The target, a VCBS repeat-containing protein from Bacillaceae or possibly one domain of it, had this sequence: MNTEKAYASDRVVLLSIPSDIWYKRVYLIADKKSWMDYENFTVQIGDRGEFVYNFPDWYHGKYEPALYNEDISGDSLEDVIIVLNNDKAGIGNPLRDIHILNQIRDPYQKYVEAPVEPINLITDRLVKIEQHGNLVRILADNKKYEIDISKYDFSNPRDPYVSIDTIEYSIENGTLIGIVNVYVVRDDSVYGGYLGHLKIDYFWAGQMYKAKSITFKEHEPEKN

The starting design was a 90-residue minibinder: GSDFKKYSADTQDTVLSPLSLEDPKAFKKARQKNHPGLKGPPETRAKIFKLFIEEFKDLSKEKRERALERVKDDPDALKLLKEVYEYLDS

The two are predicted to dock like this:
Amino acid sequence: MNTEKAYASDRVVLLSIPSDIWYKRVYLIADKKSWMDYENFTVQIGDRGEFVYNFPDWYHGKYEPALYNEDISGDSLEDVIIVLNNDKAGIGNPLRDIHILNQIRDPYQKYVEAPVEPINLITDRLVKIEQHGNLVRILADNKKYEIDISKYDFSNPRDPYVSIDTIEYSIENGTLIGIVNVYVVRDDSVYGGYLGHLKIDYFWAGQMYKAKSITFKEHEPEKN
Amino acid sequence: GSDFKKYSADTQDTVLSPLSLEDPKAFKKARQKNHPGLKGPPETRAKIFKLFIEEFKDLSKEKRERALERVKDDPDALKLLKEVYEYLDS
């Protein structure tokens, strides 16, 4: 690589949400520093810049980002949901940064960034995992799940854990959903033994999005 | 054979990113197999990288070329992705 000066970054639309209604169109705008390296974000709502918010400290690296414009706060006003990827967690495993802009009307129409309860605090508060021999017990939101881990072909499966770095976000019927994986440590692989996932249903609690409920779904190994 | 451990974690992720765009289901399957947040010496990282790329062995020729085009301006990533394809075809 020679020592030529770096090129100036381009200002690009990373993602957008179309609409037949021009003042509802959403544009996620950033400085593109290189392939999959984006900084200095702006969220624009409306083709004429009806709402423009600058987020100079947001970053997006590798893998797919996400953008939604849906009512998740329960007030019939669409909220803007942005999921960006920080690639510092490990190879192939982007660390998700979620940003939510709630639309509010009082005292005047604007969008306000709304905090989301951190996944580690949710799991610390609502999830306990115990192991007794080949039996793993998960207590999630006062519901008990039992897994016989001998049915998985893992060598010496032990020390079950929630891998909070696996968090994936989606929206189902106006509800923000978080999915996070549960594993065991195993001797026969450098990676964890997948047991299943926790599903977190969020709600707007008036000052932040909090876990409303959490359930566990076991991963059934392939049968034969 | 390629052992991939000589490539940096950033170069490995630069290769995995366009592959994940071409086959999101394969990427999701690979992530479930992988212990997220596991960081280790180059040998461990190369084993994890191999597990990821194996899920993309069935990419079409057209999808493989699109991934190459996306990294064409990154010499290390371009070199690695070509080695990945040689490995998958061997």

The site combined target loops bearing Trp35, Lys62 to Glu64, Ile91 to Pro94, Val190 and Tyr191 with strands bearing Glu168, Tyr183 and Tyr194. Every structure and effect on binding described here came from computation rather than experiment. The starting design served as the initial running best.

The binder with F52L and R70Q was predicted to be a much weaker hit than the running best. Its Phe52 had rested on the target's Gly92, and its Arg70 on the target's Trp35. Both replacements were smaller and may have covered those surfaces less well, but the candidate had no reliable modelled placement to show this.

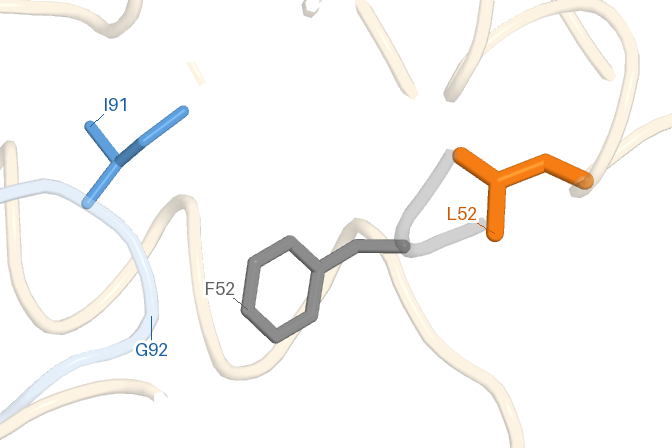
F52L near the target's Ile91 and Gly92, overlaid on the earlier pose, with the old side chain gray, the new one orange and target residues blue. Only one of the repeated predictions is pictured each time, with dashes for its possible hydrogen bonds; only those that persist from model to model count as bonds in the text.

With S17T and P75W engineered into the binder, the target was expected to find it a far looser partner. The binder's Ser17 had packed against the target's Lys62 and Tyr63 and hydrogen-bonded to the Tyr63 backbone, whereas Pro75 had no consistent contact. Threonine keeps the hydroxyl, but its added methyl may have crowded that spot. The complex was too uncertain to assign blame.

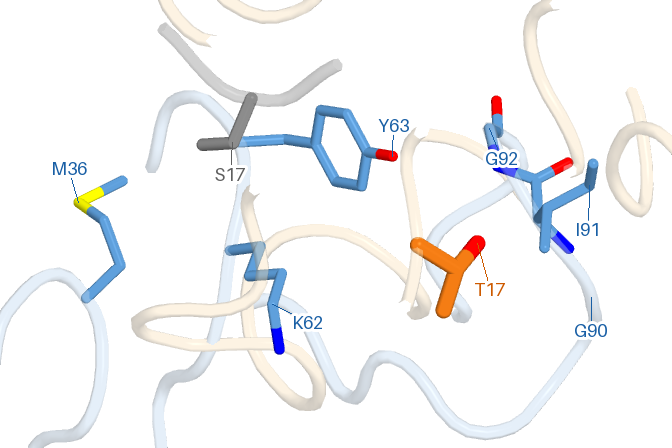
S17T overlaid on the earlier pose, near the target's Lys62, Tyr63 and Ile91.

Making L21M, R31W and N34S severely compromised predicted binding, leaving no dependable pose. The binder's Arg31 had formed a salt bridge with the target's Glu168 and hydrogen bonds to Asn93 and the Gly92 backbone. Tryptophan cannot supply that charge, a plausible cause. However, the binder's Leu21, against the target's Trp35 and Glu64, and Asn34, grazing Tyr191, had changed too.

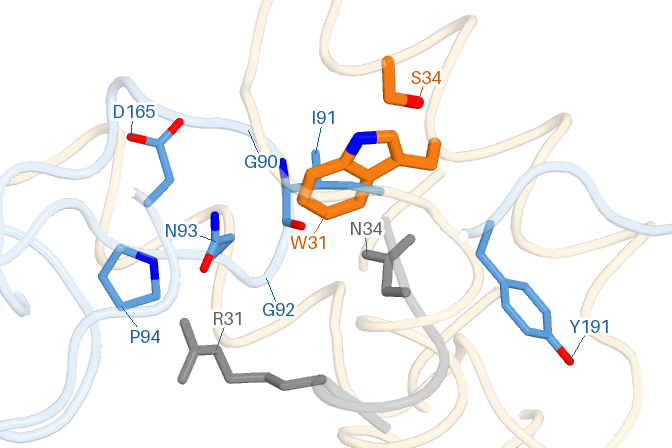
R31W and N34S overlaid on the earlier pose, near the target's Gly92, Asn93 and Tyr191.

The candidate with L38F and R70K was a stronger predicted hit and became the running best. In the binder's loop, Leu38 had made no lasting contact, whereas the larger Phe38 brushed the target's Gly90, Ile91 and Val190. Lys70 met the target's Trp35 more lightly than arginine had, and the binder's Leu21 lost its packing there. The ring's reach toward nonpolar surface may have helped, although these faint contacts hardly explained the gain.

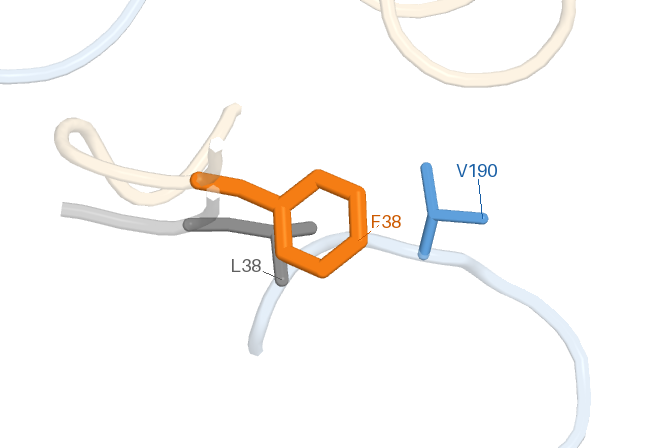
L38F beside the target's Val190.

Given Q32W, H35M and T44I, the binder was modelled as a much looser partner, without a settled orientation. Its Gln32 had packed on the target's Tyr194 and made a backbone hydrogen bond to Tyr183. Its His35 had hydrogen-bonded to Tyr161 and nestled among Tyr161, Tyr183, Tyr191 and Gly192, while Thr44 touched Val190. Losing histidine's polar ring could have mattered, as could the bulk added at 32 and 44.

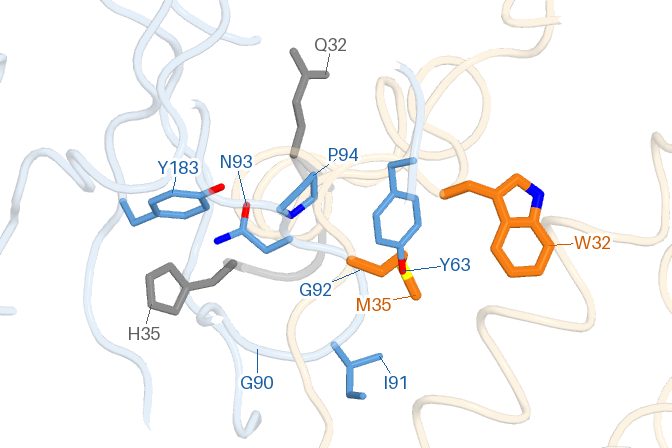
H35M and Q32W overlaid on the earlier pose, near the target's Asn93, Pro94 and Tyr183.

Computed binding suffered heavily with D10L, K29R and P36S, and no trustworthy complex emerged. Leucine could not keep the salt bridge from the binder's Asp10 to the target's Lys62. Serine probably loosened the binder's loop, where rigid Pro36 had lain against the target's Asn93 and Thr166. The conservative change at binder position 29 affected only a glancing contact with Glu222.

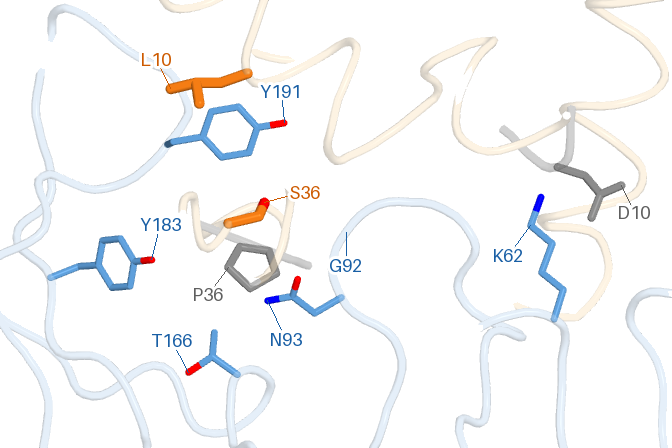
P36S and D10L with the target's Lys62, Asn93 and Thr166.

The binder carrying D13N and S20Q was a far weaker predicted hit. Its Asp13 had packed among the target's Lys62, Tyr63 and Ile91, hydrogen-bonding to Tyr63 and the Gly92 backbone, while Ser20 only skimmed Tyr63. Asparagine preserves aspartate's shape but removes the charge and turns an acceptor into a donor. That may have upset the network, though the candidate could not be placed reliably.

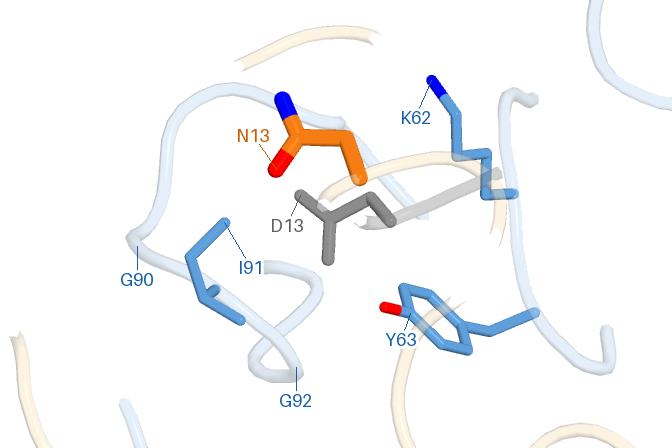
D13N overlaid on the earlier pose, near the target's Lys62, Tyr63 and Gly92.

With N34Y and T44A, the target was predicted to find the binder a tighter partner, and both mutations were carried forward. The binder's Asn34 had just reached the target's Tyr191, but Tyr34 packed against it, as suits two aromatic rings. Ala44 kept threonine's contact with Val190. Elsewhere, the binder's Thr14 and Val71 gained packing on Trp35 and its Phe27 on Pro94, while its His35 left Tyr161. The benefit may therefore have been spread across the interface.

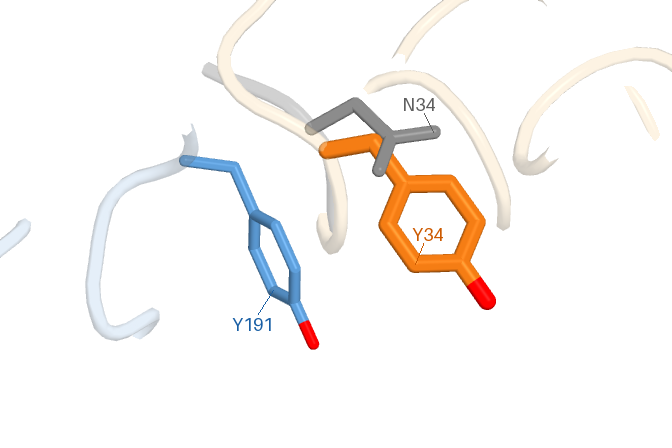
N34Y beside the target's Tyr191.

Introducing L16R and L21A was expected to impair binding greatly, and the docking arrangement became uncertain. The binder's Leu16 had covered the target's Tyr63, and Leu21 had leaned on Glu64. Placing a charge at one position and trimming the other probably removed useful nonpolar packing from this loop.

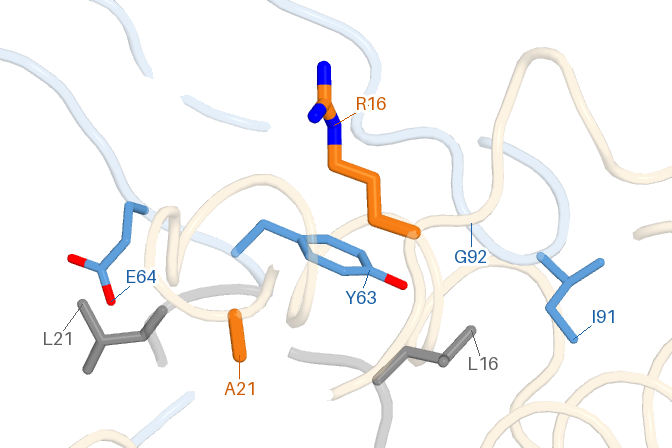
L16R and L21A overlaid on the earlier pose, near the target's Tyr63 and Glu64.

The candidate with A44F and L51P was computed to be a much weaker hit. Phe44 still touched the target's Val190, but Pro51 gave up leucine's packing on Tyr191. The binder shifted, its Asp13 losing the hydrogen bond to Gly92 and its Phe27 leaving Gly92 and Pro94. Proline lacks the backbone hydrogen a helix needs and may have distorted the third helix, or the large ring may have displaced it.

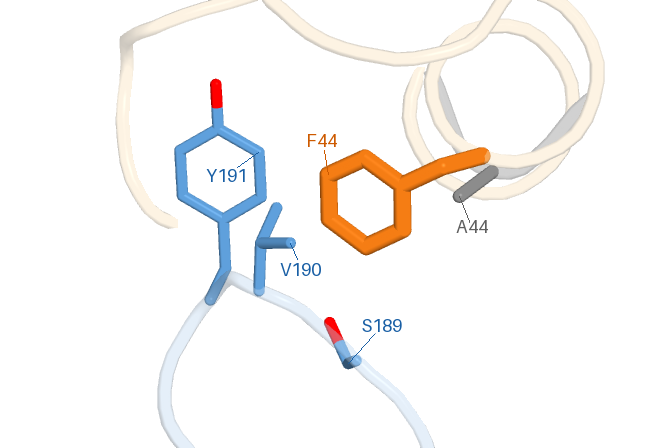
A44F near the target's Ser189, Val190 and Tyr191, with the old binder overlaid on the new pose.

D13W and D74A made the binder a far looser partner in the prediction. Its Trp13 still met the target's Lys62, Tyr63 and Gly92 and reached Asn93, but lost Ile91 and the side-chain hydrogen bond to Tyr63. Binder position 74 had no stable contact either way. The binder's Ser17 and His35 gained contacts, while Thr14, Leu16 and Phe27 lost packing on the target's Trp35, Tyr63 and Gly92, respectively. A bulky residue at 13 seemingly came at its neighbours' expense.

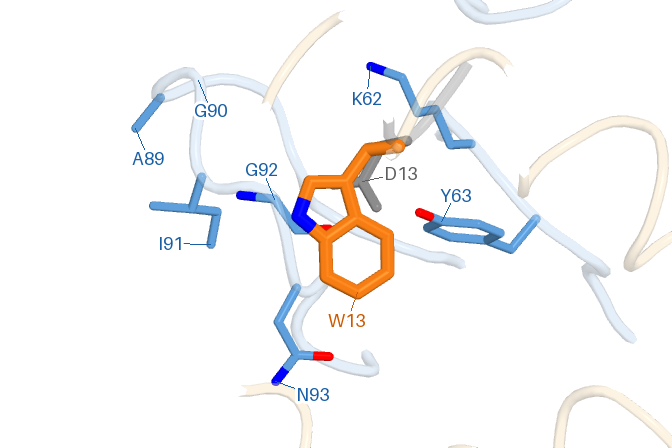
D13W among the target's Lys62, Tyr63, Ile91, Gly92 and Asn93.

Predicted binding was badly compromised by L16Q and K39R, with no convincing pose. The binder's Lys39 had hydrogen-bonded to the backbone of the target's Lys88 and lain along Ala89 and Gly90, where arginine's broader tip might fit poorly. Glutamine, like arginine earlier, put a polar group in place of the binder's Leu16 against Tyr63.

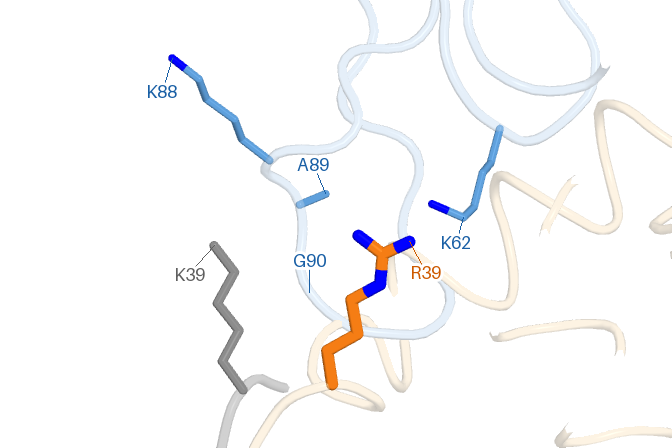
K39R overlaid on the earlier pose, near the target's Lys88, Ala89 and Gly90.

The binder with D10A, H35M and F52M was modelled as a far weaker hit. Its Ala10 lost the salt bridge to the target's Lys62, Met35 only grazed Tyr183 and Tyr191 where histidine had packed on Tyr191, and Met52 left Gly92. The pose moved, costing the binder's Asp13, Thr14 and Phe27 packing as well. Flexible methionines appeared to be poor substitutes for flat rings, although the lost charge could equally have been responsible.

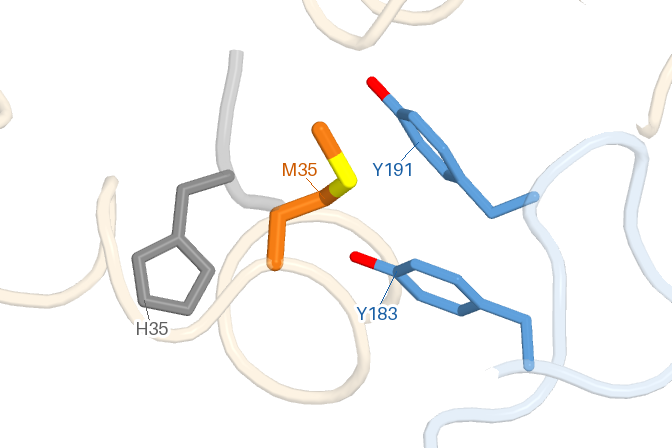
H35M near the target's Tyr183 and Tyr191, with the old binder overlaid on the new pose.

With R31N, L51F and V71L, the target was expected to hold the binder much more loosely, and its placement was unresolved. Short, neutral asparagine could not reproduce the salt bridge from the binder's Arg31 to the target's Glu168, and probably could not span its contacts with Gly92 to Pro94. The other mutations enlarged binder side chains already touching the target's Tyr191 and Trp35, so crowding was also possible.

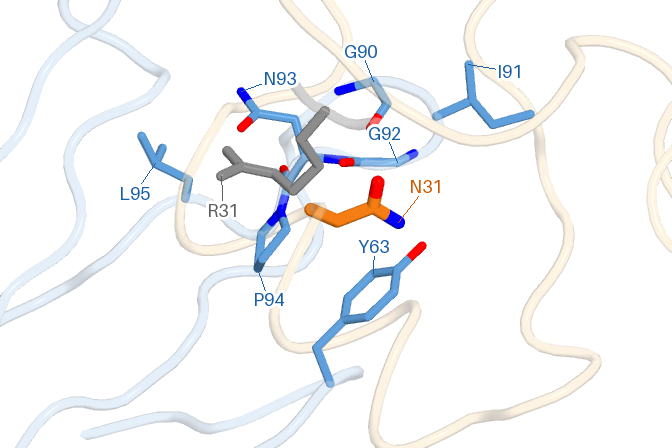
R31N overlaid on the earlier pose, near the target's Gly92, Asn93 and Pro94.

L16I and Q32Y sharply reduced predicted binding and left the complex poorly defined. The binder's Gln32 had both packed on and hydrogen-bonded to the target's Tyr194, an arrangement a rigid ring might not match. Isoleucine kept binder position 16 nonpolar but branches nearer the backbone, suggesting that shape could also matter against the target's Tyr63.

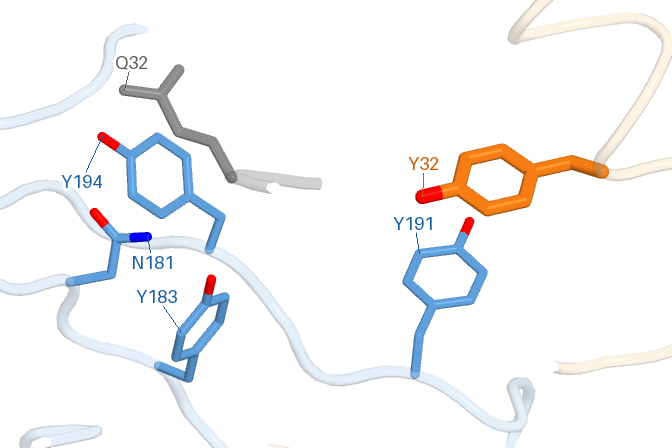
Q32Y overlaid on the earlier pose, near the target's Tyr183 and Tyr194.

The candidate bearing S17P, A44E and F49Y was a much weaker predicted hit, with no credible pose. Proline removed the binder's Ser17 hydroxyl, which had bonded to the target's Tyr63 backbone, and risked bending the first helix. Glu44 brought a charge toward the target's nonpolar Val190, and Tyr49 added a hydroxyl to a ring that had packed on Ile91. Any of these could have hurt.

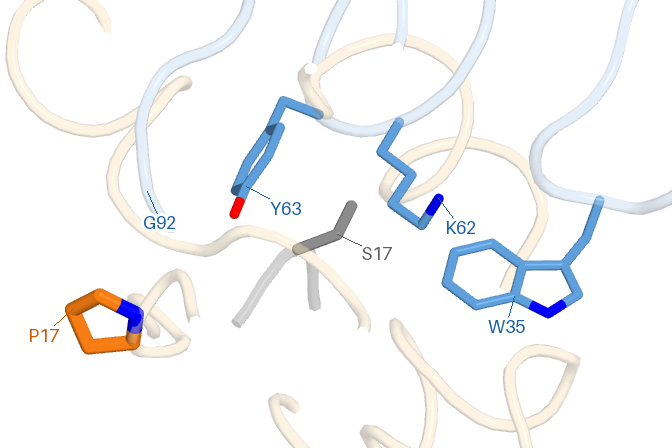
S17P overlaid on the earlier pose, near the target's Trp35, Lys62 and Tyr63.

Engineered with R31Y and F38M, the binder was computed to be a far looser partner, of uncertain position. Like tryptophan and asparagine, tyrosine at binder position 31 offered the target's Glu168 no positive charge. The binder's Phe38 had made a backbone-to-backbone hydrogen bond with Ile91, which methionine could in principle retain, making the arginine's loss the likelier cause.

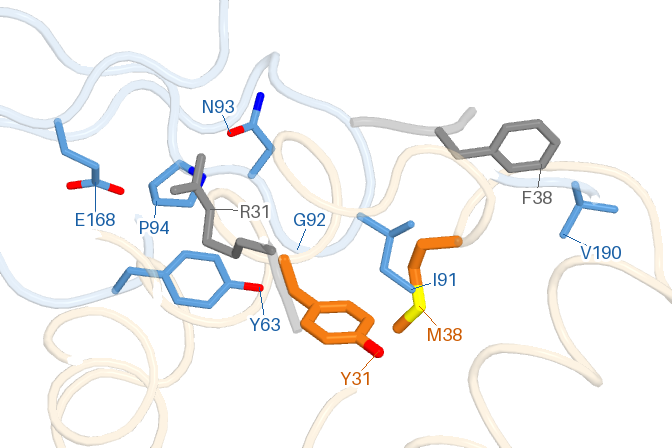
R31Y and F38M overlaid on the earlier pose, near the target's Ile91, Glu168 and Val190.

Making Q12I, P18A and V71I improved predicted binding, and this candidate became the running best. Ile12 skimmed the target's Ile91 as glutamine had, while Ala18 and Ile71 kept their predecessors' packing on Trp35. The binder's Ala9 gained packing on Ile91, and Asp13 exchanged packing on Lys62 for a salt bridge and added a backbone hydrogen bond to Tyr63. Its Phe27 lost Pro94, and Gln32 its bond to Tyr183. Replacing proline may have let the first helix settle, but no mutation was tested alone.

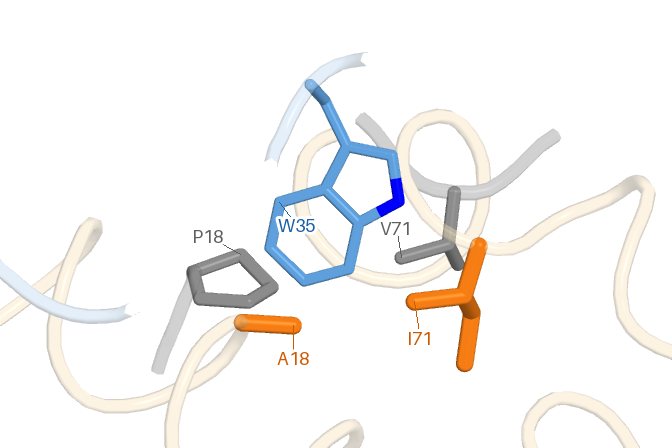
P18A and V71I around the target's Trp35.

That candidate was the best overall, with a confidently modelled interface and far better predicted binding than the start. It carried Q12I, P18A, N34Y, L38F, T44A, R70K and V71I: GSDFKKYSADTIDTVLSALSLEDPKAFKKARQKYHPGFKGPPEARAKIFKLFIEEFKDLSKEKRERALEKIKDDPDALKLLKEVYEYLDS

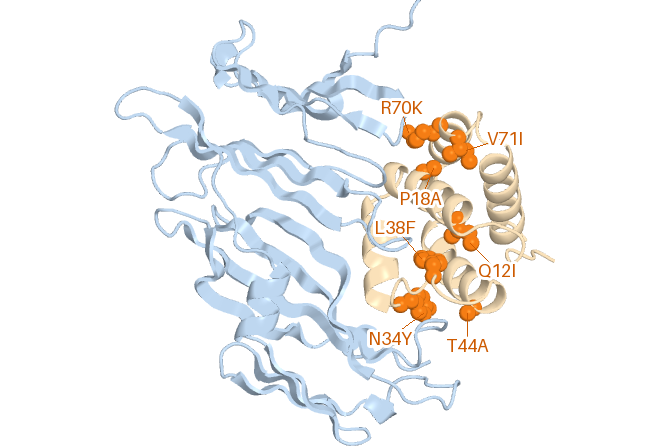
The final complex, with the target pale blue, the binder pale orange and side chains differing from the start as orange spheres.

Because mutations always came in groups, preferences at single positions remained inferences. At the target's Lys62 and Tyr63, the predictions favored a binder with aspartate at 13, a small hydroxyl at 17 and leucine at 16. They favored arginine at binder position 31 for Glu168, despite the nearby like charge of the target's Arg96. Near Tyr183 and Tyr194, they favored keeping the binder's Gln32, His35 and Pro36.

Around these, the predictions favored closely fitted packing: the binder's Ala18, Leu21, Lys70 and Ile71 on the target's Trp35, Phe27 on Tyr63 and Gly92, Phe38 on Ile91, a small residue at 44 on Val190, and Leu51 on Tyr191. The binder's Tyr34 was retained, although its packing on Tyr191 did not persist in the final model. The changes to avoid were those recurring in poorer candidates: removing the charge at binder position 10, 13 or 31, making 16 polar, placing rings at 13 or 32, enlarging 44, and introducing proline into a contacting helix.